# A minibinder on the helical surface of a CARD domain-containing protein

The binder covers a largely helical surface of its target, a CARD domain-containing protein from Obtectomera. Nonpolar side chains lie there alongside glutamine, asparagine and arginine, with loops bordering the site. Every structure and every shift in binding described here comes from computation, and none has been checked by experiment.

Target sequence: MAMTVDVCACLSQHKSTLLRELCDTNVLDVLVKKGLFSVNDLEVITSASGNEKCNYFIEVVSKQSGVKLQELCAVLNNECPKLAKELMNDRRKYVINGK

Starting binder, 91 residues: SPSPLQDLVLMLLMLGNEIKKEESEFGKMMKKAMEAEDAANSLASRLKEIAKDPKKAKEFINFLKNIAKKSKNKEMFEFAIELFKEFIAQN

Predicted starting complex, target first:
């Protein structure tokens, strides 16, 4: 299974937290600075509202190569601590209860 | 249902910048995996190799524990250790 598909599924399950992090942090600026997102991606996401911000963000992630995906995961963990914690806790709950 | 290996790879990619800074074979392993065209697949392959060698597996667990002691991401490192132990148990 492609890791990109798994990451996008995780983000889709946590859209409300993703939205909060997109609005409250500098993550988009960091992603543009690192070349993972374009200036146009930033402009589209910034001008979009609510769910559309999240959908466009996830669409851009879905197009990432393996190298870019790794860098994106590291940026998310560093810039979006609430999202990172939520993703971990969801996976931890599965491991504990998956038997 | 995601496997422990897939979850482990995701956690380690998120922790990658901390891990790659370490002066050890595992820090170098992370650095090389992050440079690969498919970092997730490269890391998964290296983790499978480590898991097959009980001495290396113990060294890797201790490596993660040592970083966890000094990291703001302590909880995520501890979860990665749990996932790796689960992966070993399934093999």
């Amino acid at each position: 299974m492609a890791m990109t598909v798994d990451v996008c599924a995780c983000l889709s399950q946590h859209k409300s937290t993703l939205l909060r992090e997109l609005c409250d942090t500098n993550v988009l600026d960091v992603l543009v600075k690192k070349g993972l997102f374009s200036v146009n991606d930033l402009e589209v996401i910034t001008s979009a509202s609510g769910n559309e911000k999240c959908n466009y963000f996830i669409e851009v992630v879905s197009k990432q190569s393996g190298v870019k995906l790794q860098e994106l995961c590291a940026v998310l963990n560093n810039e979006c601590p609430k999202l990172a914690k939520e993703l971990m806790n969801d996976r931890r709950k599965y491991v504990i209860n998956g038997k | 249902s995601p496997s422990p290996l897939q979850d482990l790879v995701l956690m380690l990619l998120m922790l990658g910048n901390e891990i790659k800074k370490e002066e050890s074979e595992f820090g170098k392993m992370m650095k090389k995996a992050m440079e690969a065209e498919d970092a997730a697949n490269s890391l998964a392959s290296r983790l499978k190799e480590i898991a097959k060698d009980p001495k290396k597996a113990k060294e890797f667990i201790n490596f993660l524990k040592n970083i966890a002691k000094k990291s703001k991401n302590k909880e995520m490192f501890e979860f990665a250790i749990e996932l790796f132990k689960e992966f070993i148990a399934q093999n």

At the start, binder helix 1 places V9 against target M3, L13 against target Q70 and C73, and M14 against target C73, N77 and A84. In binder helix 5, F79 covers target M88, R91, R92 and V95. Each candidate is compared with the parent sequence, the best design up to that point. Swaps are always in the binder, and target residues are labelled as such.

## 1. V9A

Change: V9A. Predicted effect on the binder's hold on the target: much looser. In the parent, V9 of helix 1 rests against target M3, while the alanine variant cannot be placed reliably on the target. Removing two methyl groups may cost useful nonpolar packing. V9 stays.

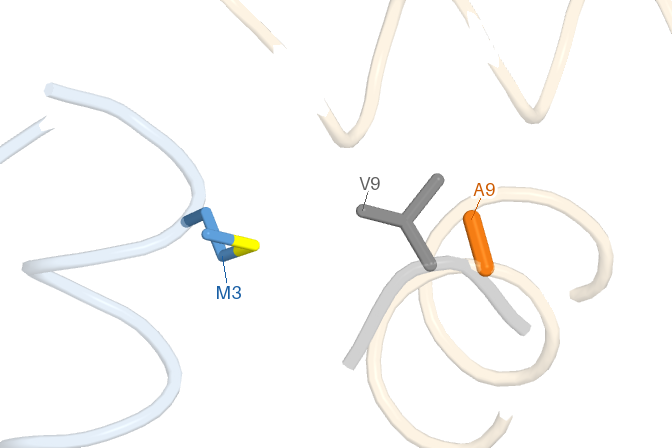
V9A beside target M3, with the old side chain in gray, the new one in orange and the target in blue. Only one of the repeated predictions is pictured each time, with dashes for its possible hydrogen bonds; the text follows the consensus of the predictions, so the two can differ.

## 2. Q6S

Q6S vs. the parent sequence: stronger predicted binding. In helix 1, Q6 only grazes target M1, M3 and D6, and serine sits just as lightly by target T4, V5, D6 and C10. Elsewhere, binder L5 gains packing on target V5, and binder L10 and M14 reach target L87, although binder E75 loses its salt bridge to target R92. The smaller side chain probably lets the helix settle closer. Q6S is carried forward.

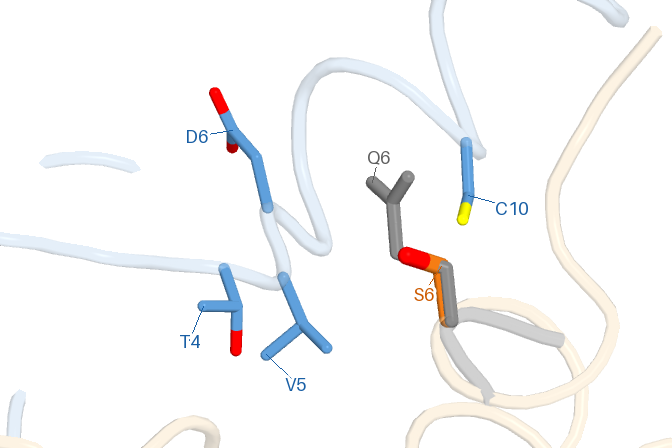
Q6S near target T4, V5, D6 and C10, with the old binder overlaid on the new pose.

## 3. P4I, N17D, K48M, F79D

For the binder in complex with the target, the P4I, N17D, K48M and F79D variant is predicted to reduce affinity sharply. In the parent, P4 brushes target R91, N17 hydrogen-bonds to target Q70, and F79 lies on target L87, M88 and R91. Binder K48, in helix 3, makes no lasting contact. No dependable complex emerges to show which swap is responsible, and none is kept.

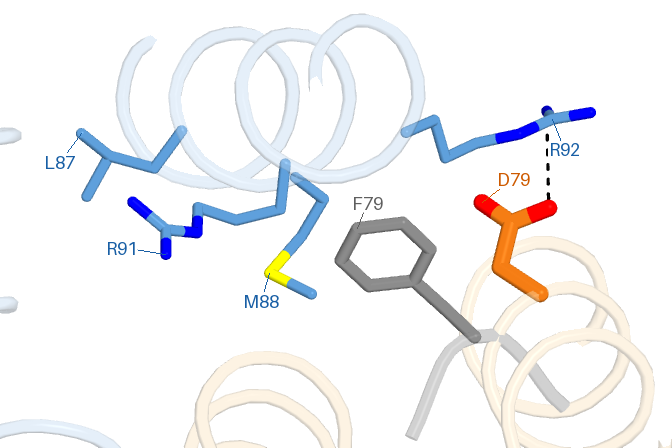
F79D with target L87, M88, R91 and R92.

## 4. P4I, D7M, N17D, F79D

Change: P4I, D7M, N17D and F79D. Modelled effect on the binder's hold: tighter. In helix 1, I4 now meets target Y94. Where D7 only skims target C10 and R91, M7 lies against target C10, L87 and Y94, surroundings that suit a flexible nonpolar chain. Binder D17 keeps the hydrogen bond to target Q70. Binder D79 gives up target L87 but pairs its negative charge with target R91, and binder P2 gains target A9, C10 and Q13.

This candidate differs from the previous one by both adding D7M and retaining K48, so methionine 7 is a plausible contributor but is not isolated. All four swaps enter the parent sequence.

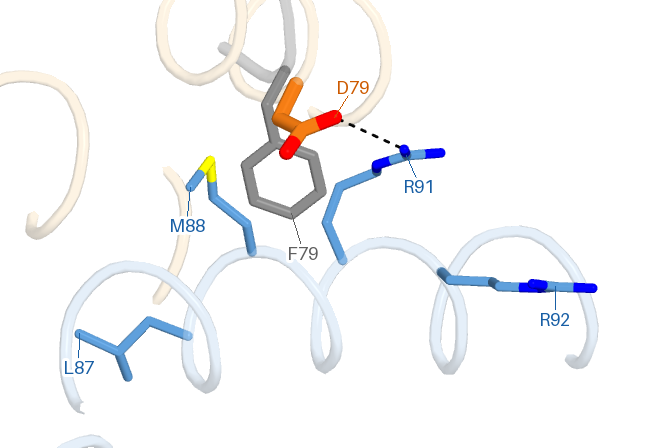
F79D beside target L87, M88, R91 and R92.

## 5. L10M, K20Y, N73T

L10M, K20Y and N73T vs. the parent sequence: much weaker in prediction. The parent's L10 nestles among target V7, C10 and L87, while its K20 and loop residue N73 hydrogen-bond to target Q70 and N77, respectively. The variant's placement is uncertain. Altered nonpolar shape or the loss of either polar link could be the cause, and the parent stands.

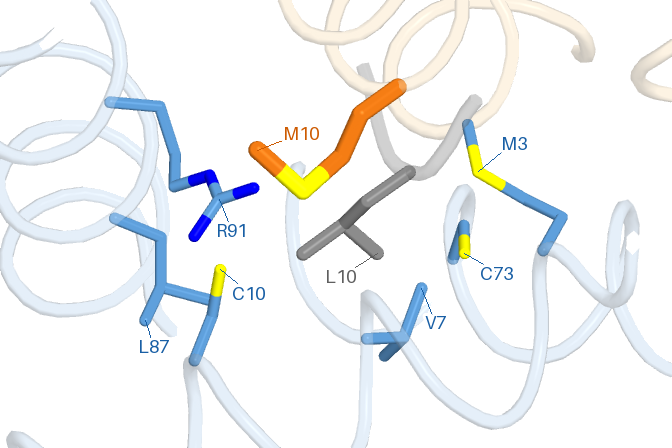
L10M among target M3, V7, C10, C73, L87 and R91.

## 6. L5M, L13A, A40M, L83W

In the complex, L5M, L13A, A40M and L83W together are computed to lower affinity greatly. The binder shifts on the target. Its M5 trades packing on target V5 for a faint touch on target M3, and its A13 keeps target Q70 and C73 but loses target L69. Binder M40 presses on target M3, L69 and Q70, where alanine hardly reaches the surface, and binder W83 loses target Y94. Shrinking helix 1 while adding bulk to helix 3 may tilt the binder. The set is dropped.

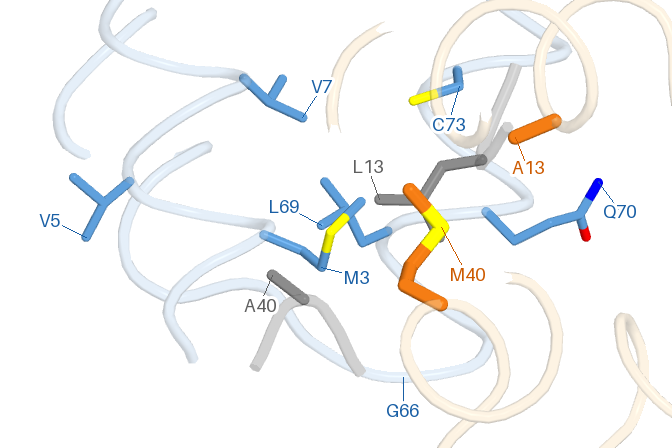
L13A and A40M with target residues including M3, L69, Q70 and C73.

## 7. S6E, M11I, E37G

Change: S6E, M11I and E37G. Expected effect on the hold: far looser. In the parent, S6 hydrogen-bonds to the backbone of target D6, M11 contacts target M88, and E37 pairs backbone to backbone with target G66. No trustworthy arrangement is found for the variant. Glutamate might repel target D6, branched isoleucine might fit poorly, or glycine might slacken the loop. None is retained.

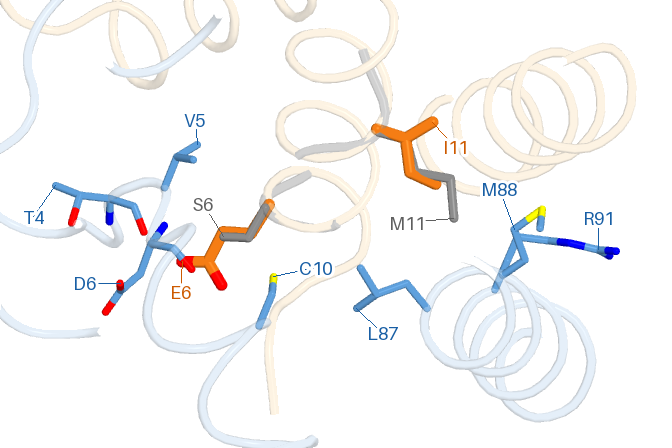
S6E and M11I overlaid on the parent's pose, near target V5, D6, L87 and M88.

## 8. P2L, M7E, K52S, D79E

P2L, M7E, K52S and D79E vs. the parent sequence: far weaker modelled binding. The parent's P2 and M7 both touch target C10, its D79 pairs with target R91, and its K52 has no stable contact. The variant lacks a well-defined binding mode. Putting a charge beside target L87 and Y94 makes M7E a reasonable suspect, though the other swaps may contribute. The parent is unchanged.

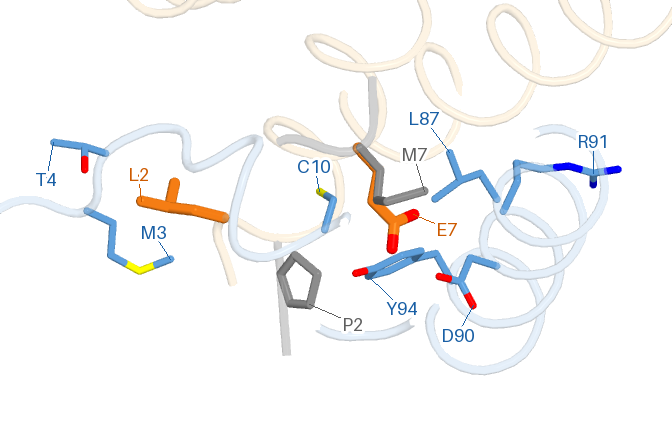
M7E and P2L overlaid on the parent's pose, near target C10, L87, R91 and Y94.

## 9. S6N, D79R, E82D, E86N

The S6N, D79R, E82D and E86N variant is a strongly affinity-reducing change in the prediction. It replaces the serine bonded to target D6 and three acids in helix 5: D79 and E82 lie on target R91, and E86 grazes target Y94. Its own contacts cannot be assigned with confidence. Arginine at binder position 79 could repel target R91, but that effect is not separated from the rest. The swaps are discarded.

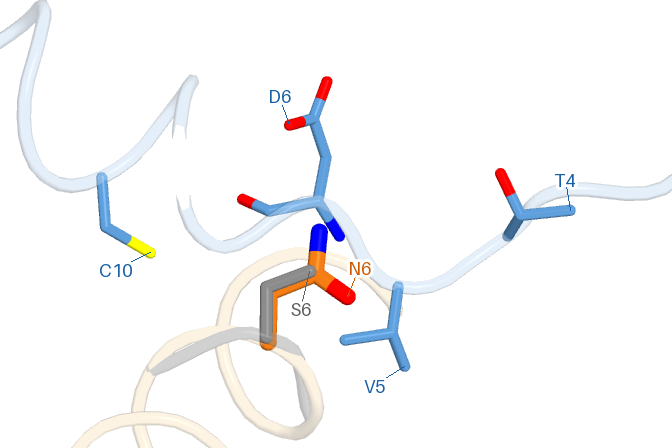
S6N overlaid on the parent's pose, with target T4, V5, D6 and C10.

## 10. D17L, M34I, E37D, E75D

Change: D17L, M34I, E37D and E75D. Predicted effect on the hold: neither clearly tighter nor looser. Binder L17 loses the hydrogen bond to target Q70, and the shorter D75 scarcely reaches target M88. In helix 2, I34 adds a backbone bond to target V67, while binder D37 bonds to target S65 in place of G66. Gains and losses may cancel, and the parent remains.

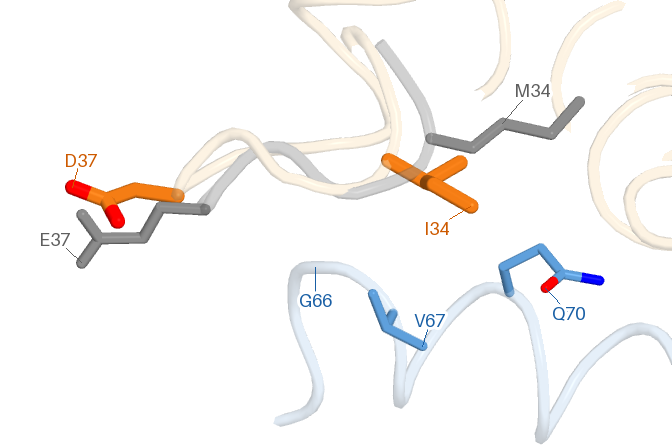
M34I and E37D beside target G66, V67 and Q70.

## 11. M11F, D17Y, A36T

M11F, D17Y and A36T vs. the parent sequence: stronger computed binding. Binder M11 rests on target M88, whereas F11 spans target L87, M88 and R91. A broad ring plausibly suits these nonpolar groups, including the arginine's hydrocarbon stem. Binder Y17 exchanges the bond to target Q70 for packing on target A74, and T36 preserves a backbone bond to target G66. Binder M34 also gains a backbone bond to target V67, and M7 moves from target L87 to R91. The three swaps share the credit and are carried forward.

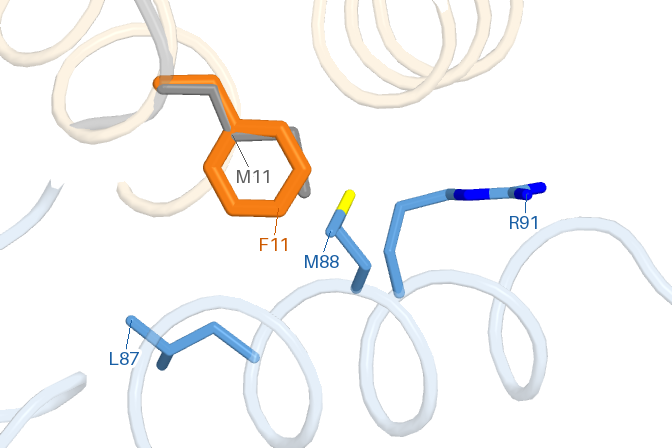
M11F with target L87, M88 and R91.

## 12. M14N, K72F, M76G

For the complex, M14N, K72F and M76G are expected to cut affinity steeply. In the parent, M14 covers target C73, N77 and L87, M76 covers target N77 and M88, and K72 lightly meets target N78. The variant finds no convincing seat, perhaps because losing both methionines strips packing from around target N77. The parent is kept.

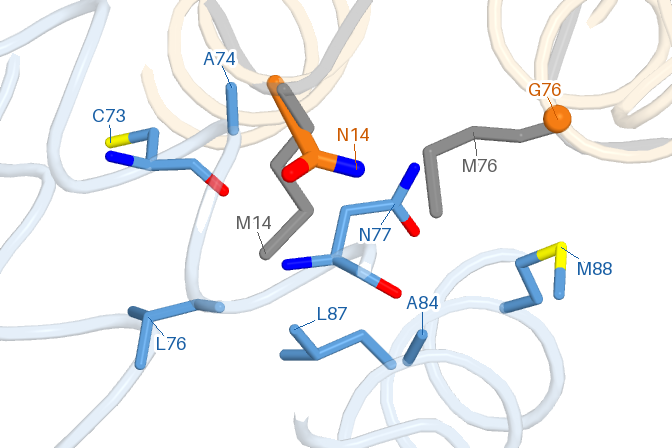
M14N and M76G overlaid on the parent's pose, near target C73, N77, L87 and M88.

## 13. A44M

Change: A44M. Computed effect on the hold: much looser. Binder A44 in helix 3 sits directly against target V5, and with methionine there the complex is no longer reliably modelled. The space probably accommodates little more than a methyl group. A44 stays.

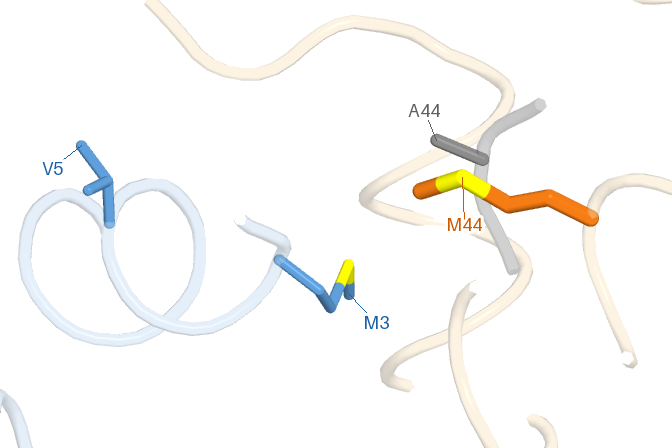
A44M beside target M3 and V5.

## 14. A39V

A39V vs. the parent sequence: much weaker predicted binding. Valine in helix 3 keeps alanine's contact with target G66 and adds target L69. However, binder L5 and S6 leave target V5, and S6 loses its bond to the backbone of target D6. The extra bulk seems to disturb helix 1, whose new contacts with target M3, D6 and V7 apparently do not compensate. A39 stays.

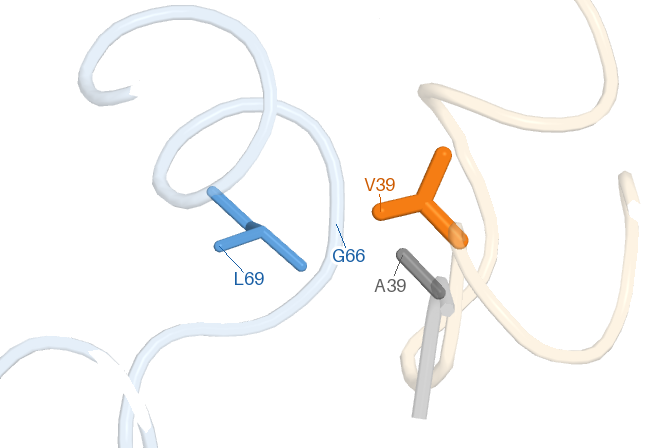
A39V beside target G66 and L69.

## 15. M14S, E37M, E86D

In the modelled complex, M14S, E37M and E86D amount to a large loss of affinity. The parent's M14 lies on target C73, N77 and L87, its E37 bonds through the backbone to target G66, and its E86 touches target V95. No clear bound position remains. As in candidate 12, a small polar residue at binder position 14 may leave a gap, but again other swaps accompany it. None is adopted.

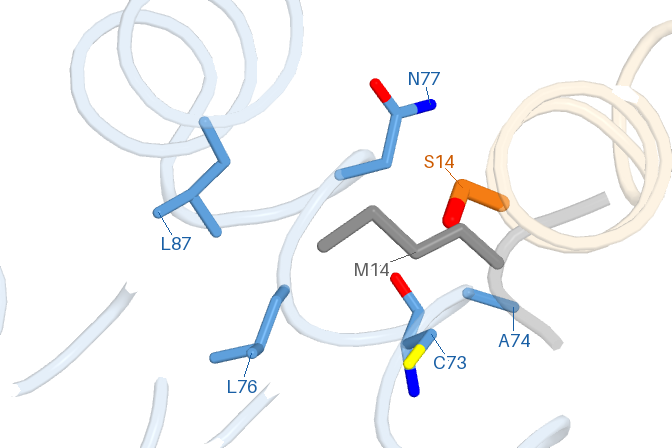
M14S with target C73, A74, L76, N77 and L87.

## 16. S6N, K20N, E37I, A40K

Change: S6N, K20N, E37I and A40K. Predicted effect on the hold: far looser. The parent's S6, K20 and E37 hydrogen-bond to target D6, Q70 and G66, respectively, and its A40 lies near target V5, V7 and L69. The variant's contacts are unresolved. Broken hydrogen bonds or a long, charged lysine in that nonpolar space could explain the loss. The parent stands.

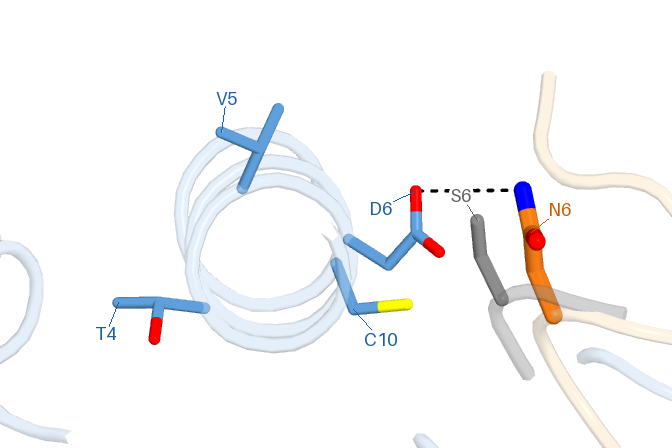
S6N superimposed on the parent's pose, beside target T4, V5, D6 and C10.

## What this target wants from a binder

Candidate 11 is the best design, with a confidently modelled interface and predicted binding far better than the start. It carries P4I, Q6S, D7M, M11F, N17Y, A36T and F79D.

Final binder: SPSILSMLVLFLLMLGYEIKKEESEFGKMMKKAMETEDAANSLASRLKEIAKDPKKAKEFINFLKNIAKKSKNKEMFEDAIELFKEFIAQN

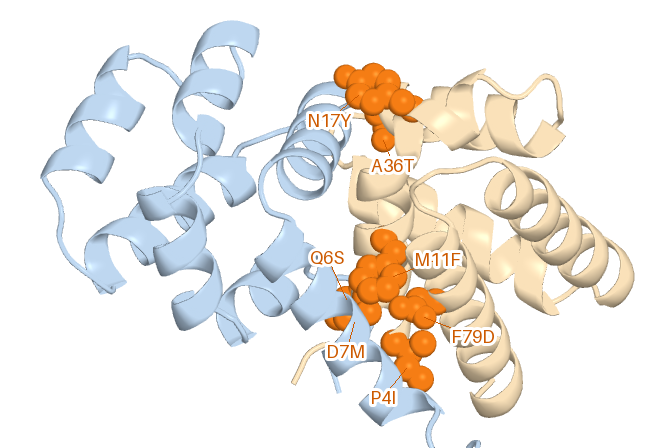
The final complex, with the target in pale blue, the binder in pale orange and side chains that differ from the start as orange spheres.

The predictions favor a nonpolar face on binder helix 1, where M7, L10, F11, L13 and M14 cover the surface around target C10, C73, L87 and M88. They also favor valine over alanine at binder position 9, and a small serine at position 6 near the backbone of target D6. Q6S is the only gain traced to a single swap.

In binder helix 5, the favored arrangement has nonpolar M76 on target N77 and M88, with acidic E75 and D79 facing the target R91 and R92 pair. Binder positions 34, 36 and 37 hold target G66 and V67 mainly through backbone bonds, while position 17 accepts varied side chains.

The clearest thing to avoid is extra bulk at binder A39 and A44, where single swaps sharply weaken predicted binding. With less certainty, because those swaps come in groups, the predictions also disfavor large residues at binder position 40, small polar ones at 14, glutamate at 7 and a positive charge at 79.